# Minibinder design against a bacterial L,D-transpeptidase domain

The target is a bacterial protein containing an L,D-transpeptidase catalytic domain. The starting 83-residue minibinder laid two helices across its strands and extended a C-terminal tail into an aromatic-rich site. All structures and binding outcomes here were predicted, not measured.

Target sequence: MDALAYINNILNQDDIYAGQVLVIPPLDLVVPTPDPDKVVNKLILVVLDEQKVYVYGNGELLKEFVVSSGTSKHPTVTGTYQIYVKLEWTTMSGPGYYLENVPHTMYFFKGYGLHGTYWHNNFGTPMSHGCVNLSLPDAETLYDWAEVGTTVRIVQSRDDL

Starting binder: DHSSSSESEEEKRQRKNMKEMFKEMLKSFKEYRDQQLENAAEYNASSSSSSSSALVALLLKFFRFFLNMIEDMKEMMNNYPRF

Swaps were always in the binder, and the residues they touched belong to the target.

## Step 1

M to V at position 21 accompanied P to D at position 81. M21 had touched L87, while P81 lay against M92 and Y107. The variant was predicted to lose much affinity. V21 still reached L87 and D81 hydrogen-bonded to S93 and Y107, but the pose shifted. A carboxylate may have suited proline's nonpolar surroundings poorly.

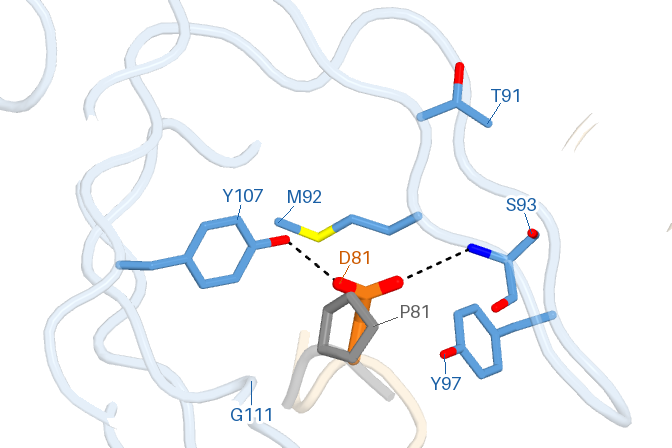
P to D at position 81 near M92, Y97 and Y107, with the old binder overlaid on the new pose (old side chain gray, new orange, target blue). Here and below, any dashes link polar atoms that lie close in one sampled model; the description keeps to bonds found in a majority of the models.

## Step 2

R to H at position 13 came with P to S at position 81. R13 had grazed Y98, and P81 rested on M92 and Y107. The modelled interface became weaker. H13 lost contact, S81 added a hydrogen bond to Y107, and the binder moved. Proline's rigidity may have mattered more than that bond.

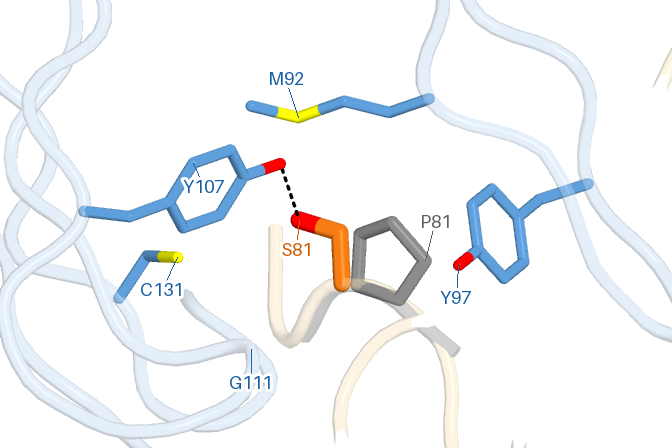
P to S at position 81 near M92, Y97 and Y107, with the old binder overlaid on the new pose.

## Step 3

The swaps were M to R at position 69 and F to N at position 83. M69 had touched Y84, and F83 nestled among Y97, L99, W119 and H129. The predicted grip was far worse. In a shifted pose, R69 kept Y84, while N83 made hydrogen bonds but lost W119. Both swaps put polar groups into hydrophobic contacts, so either could have been responsible.

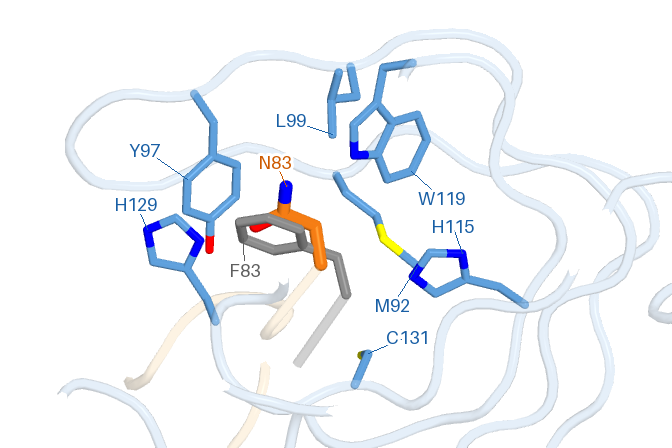
F to N at position 83 near Y97, L99, W119 and H129, with the old binder overlaid on the new pose.

## Step 4

F to Y at position 66 joined E to D at position 75. F66 had lacked a steady partner, and E75 touched K110. The modelled complex was likely tighter than the starting one, and this variant became the current lead. As the pose shifted, Y66 met P25 and the shorter D75 formed a salt bridge with K110. Either could have helped.

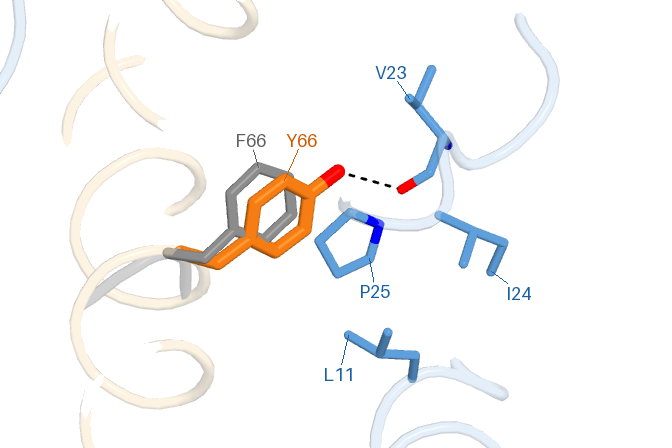
F to Y at position 66 near V23, I24 and P25, with the old binder overlaid on the new pose.

## Step 5

K to W at position 74 accompanied R to S at position 82. K74 had no lasting contact, whereas R82 made backbone hydrogen bonds with G111, H129, G130 and C131. The computed complex seemed more loosely bound. W74 reached A3 and Y6, but S82 lost the bonds to G130 and C131, possibly loosening the tail.

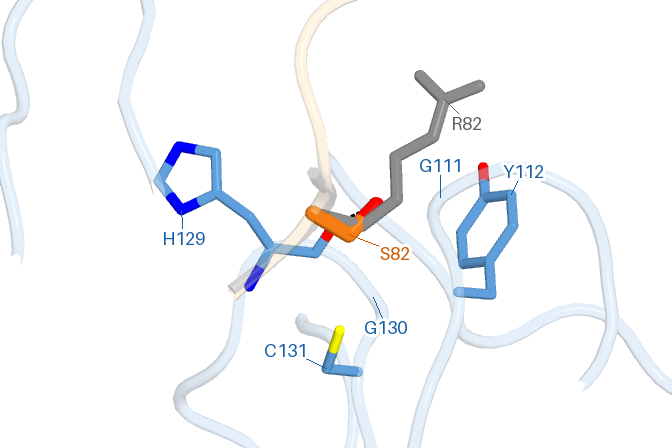
R to S at position 82 near G111, H129, G130 and C131.

## Step 6

The swaps were F to V at position 22 and D to V at position 34. F22 had no stable contact, and D34 brushed P32. The variant was expected to surpass the current lead in binding, and replaced it. The pose shifted and V22 settled against I7, I10 and L11, while V34 still only brushed P32. The smaller side chain at 22 perhaps fitted this hydrophobic helix face better.

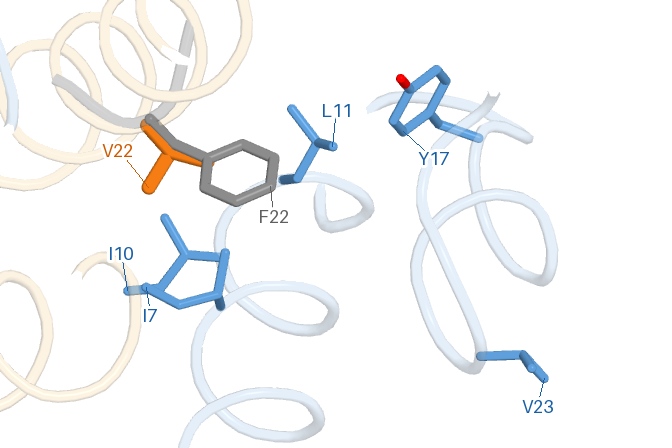
F to V at position 22 near I7, I10 and L11.

## Step 7

Q to R at position 35 came with F to P at position 83. Q35 had touched E147, and F83 occupied the pocket by W119. Predicted affinity stayed about the same, and neither swap was kept. R35 formed a salt bridge with E147 but approached the like charges of K38 and K42, perhaps cancelling the benefit. P83 preserved much of the nonpolar packing.

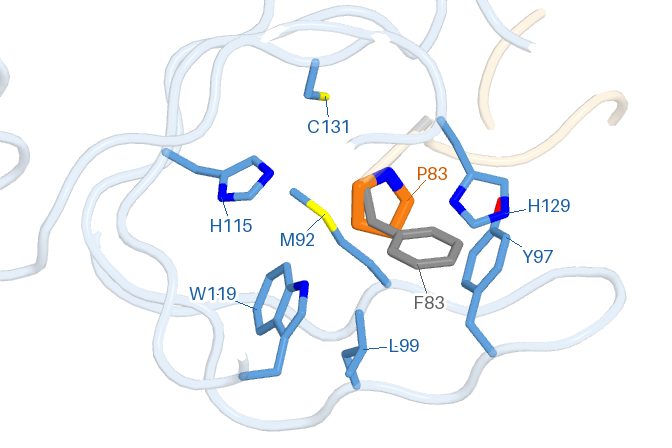
F to P at position 83 near M92, Y97, L99 and W119.

## Step 8

Q to H at position 14 joined P to D at position 81. Q14 had skimmed S93, and P81 sat against M92 and Y107. The interface was predicted to weaken. H14 changed little, while D81 traded packing on Y107 for hydrogen bonds to Y97 and Y107, apparently a poor exchange.

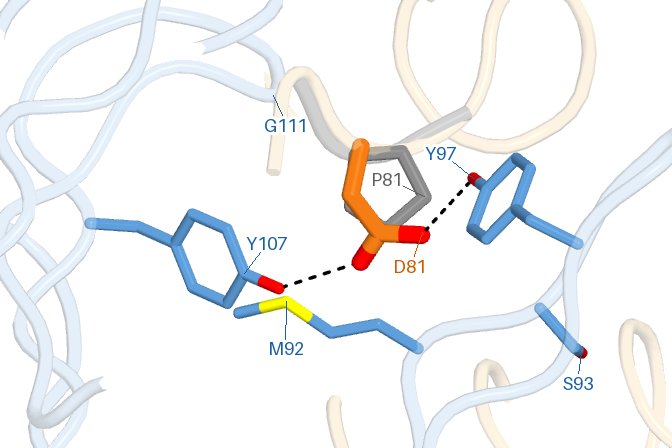
P to D at position 81 near M92, Y97 and Y107.

## Step 9

The swaps were S to N at position 28 and M to F at position 73. S28 had touched V85 and V148, and M73 touched I7 and Y84. This binder was modelled to grip better and became the current lead. N28 kept its partners and hydrogen-bonded to the K86 backbone, while F73 lay against Y6 and I7. The amide's longer reach, the aromatic packing or both may have contributed.

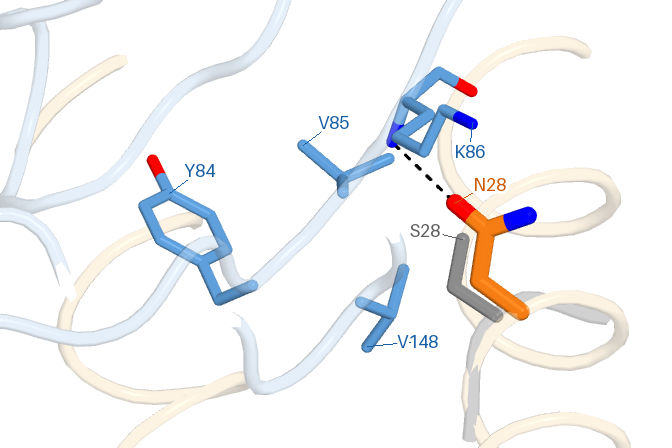
S to N at position 28 near V85, K86 and V148.

## Step 10

L to M at position 67 accompanied N to A at position 78. L67 had no steady contact, and N78 grazed Y6. Predicted binding was likely no different, so the current lead stayed. Neither new residue held the target, suggesting that both positions were peripheral.

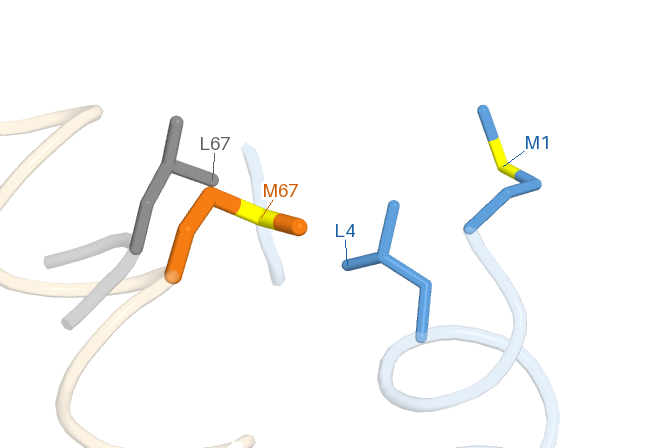
L to M at position 67 near M1 and L4.

## Step 11

A to L at position 41 came with M to F at position 76. A41 had brushed P32 and P34, while M76 lay against Y107, K110 and G111. The modelled complex seemed more loosely bound. L41 rested on P32, but F76 lost K110. A rigid ring may have fitted less well than flexible methionine.

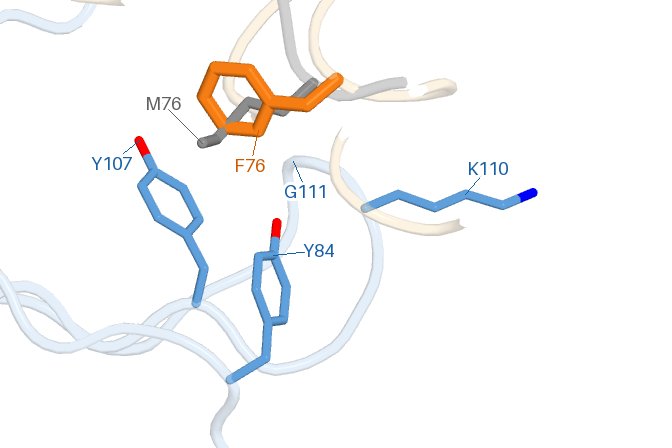
M to F at position 76 near Y107, K110 and G111.

## Step 12

A to L at position 41 joined D to N at position 72. A41 had little contact, while D72 touched Y84, F109 and K110 and hydrogen-bonded to the K110 backbone. The variant was expected to roughly equal the current lead, which remained. L41 met V31 and P32, and N72 kept aspartate's contacts. Tolerance of L41 here pointed to F76 as the liability in step 11.

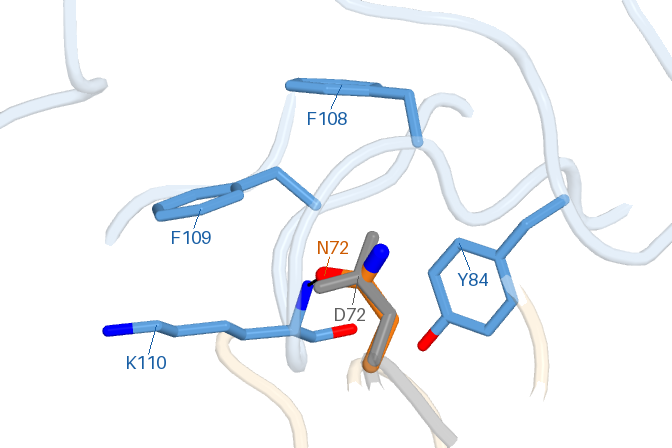
D to N at position 72 near Y84, F109 and K110.

## Step 13

The swaps were M to E at position 76 and R to T at position 82. M76 had rested by Y107, and R82 bonded along the H129 to C131 backbone. The variant was predicted to lose much affinity. It could not be placed reliably on the target, so no contacts explained the loss.

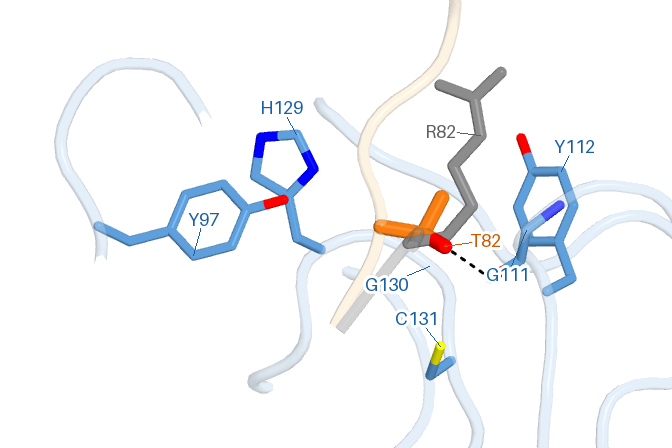
R to T at position 82 near G111, Y112 and G130.

## Step 14

Q to H at position 14 accompanied D to N at position 72. Q14 had skimmed S93, and D72 bonded to the K110 backbone. The computed interface was neither stronger nor weaker, and the current lead stood. H14 had no steady partner, while N72 kept the bond, suggesting that charge was dispensable there. Tolerance of H14 also implicated D81 in step 8.

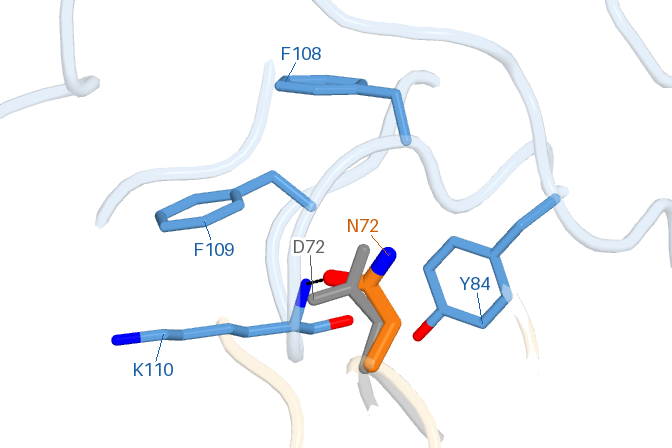
D to N at position 72 beside Y84, F109 and K110.

## Step 15

L to F at position 26 came with Y to W at position 80. L26 had touched P25, and Y80 covered G94 and P95. The predicted grip was about the same, and neither swap was kept. F26 additionally reached I7 and L11, while W80 kept tyrosine's partners. Extra bulk apparently fitted without helping.

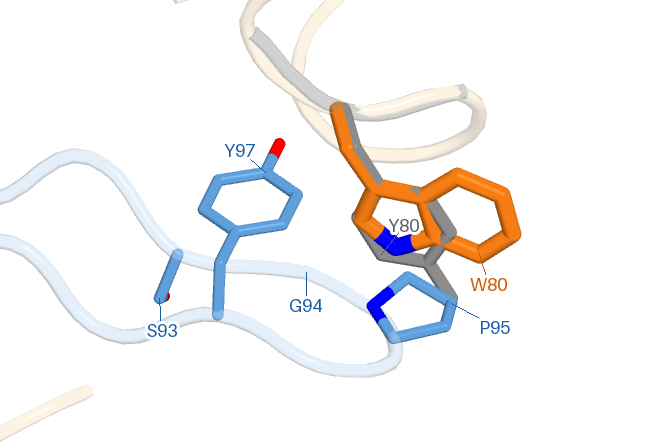
Y to W at position 80 near G94 and P95.

## Step 16

A to E at position 45 joined F to Y at position 83. A45 had touched P34, and F83 filled the W119 pocket. The modelled complex was likely no different from the current lead, which stayed. E45 lost contact, while Y83 kept the ring's packing and added a hydrogen bond to H129, with no evident net benefit.

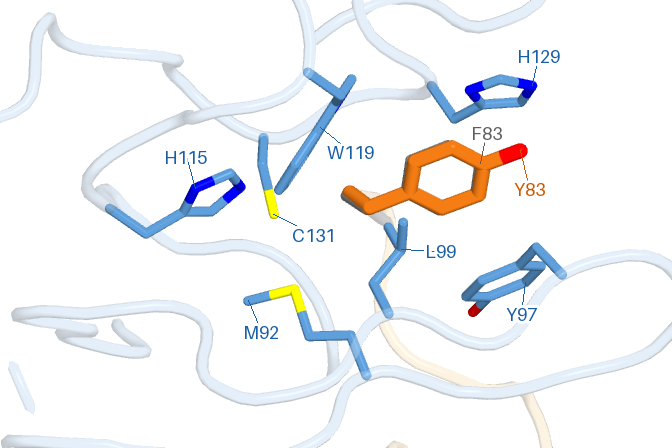
F to Y at position 83 near Y97, L99, W119 and H129.

## Step 17

The swaps were F to Y at position 73 and D to V at position 75. F73 had rested on Y6 and I7, and D75 formed a salt bridge with K110. The predicted complex seemed far more loosely bound. Y73 kept its partners, but V75 lost the salt bridge. That loss, or a hydroxyl in a hydrophobic contact, could have been the cause.

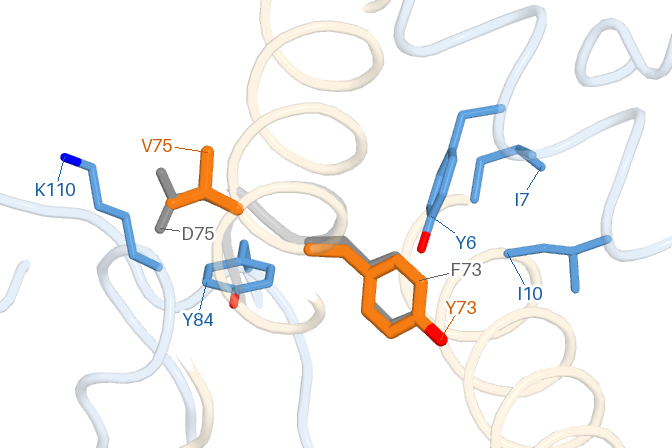
F to Y at position 73 and D to V at position 75 near Y6, I7 and K110.

## Step 18

L to D at position 26 accompanied P to F at position 81. L26 had touched P25, and P81 touched M92 and Y107. The variant was expected to fall far short of the current lead. D26 lost contact, while F81 kept proline's partners and added packing on Y97. Charge at 26 or a less constrained tail may have been costly.

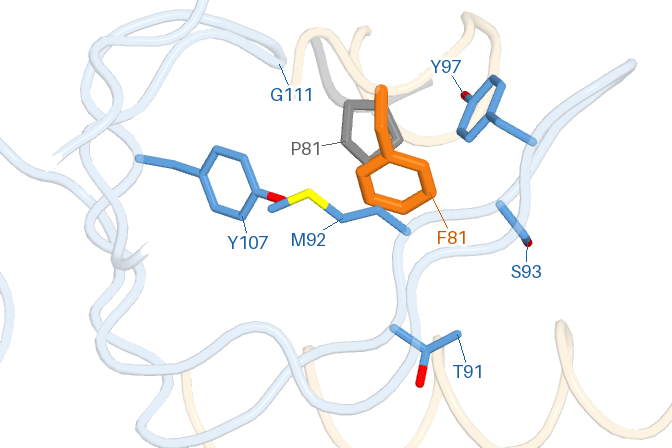
P to F at position 81 near M92, Y97 and Y107.

## The final design

The best design came from step 9 and carried the swaps of steps 4, 6 and 9. It was predicted to bind far better than the start, with a confidently modelled interface.

Final binder: DHSSSSESEEEKRQRKNMKEMVKEMLKNFKEYRVQQLENAAEYNASSSSSSSSALVALLLKFFRFYLNMIEDFKDMMNNYPRF

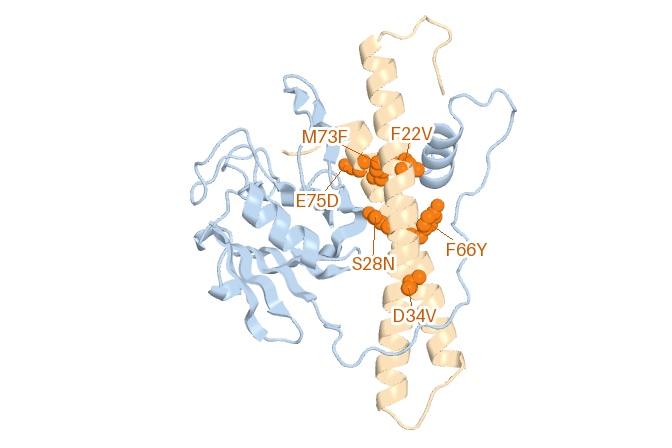
The final complex, with the target pale blue, the binder pale orange and changed side chains as orange spheres.

## What this target wants

The predictions favored a binder tail with an aromatic at 80, proline at 81, arginine at 82 and a ring at 83 (F, Y or P) against the target's Y97, L99 and W119. On the binder's helices, they favored hydrophobic V22 and F73 against the target's N-terminal helix, Y66 and a nonpolar residue at 26 by the target's P25, and N28 bonding to the target's K86 backbone. Around the target's K110, they favored D or N at 72, D at 75 and M at 76.

Because swaps came in pairs, individual credit remained uncertain. The predictions argued against replacing binder P81, R82 or M76, removing the charge at 75, or putting strongly polar side chains at 26, 69 or 83, even where they added hydrogen bonds.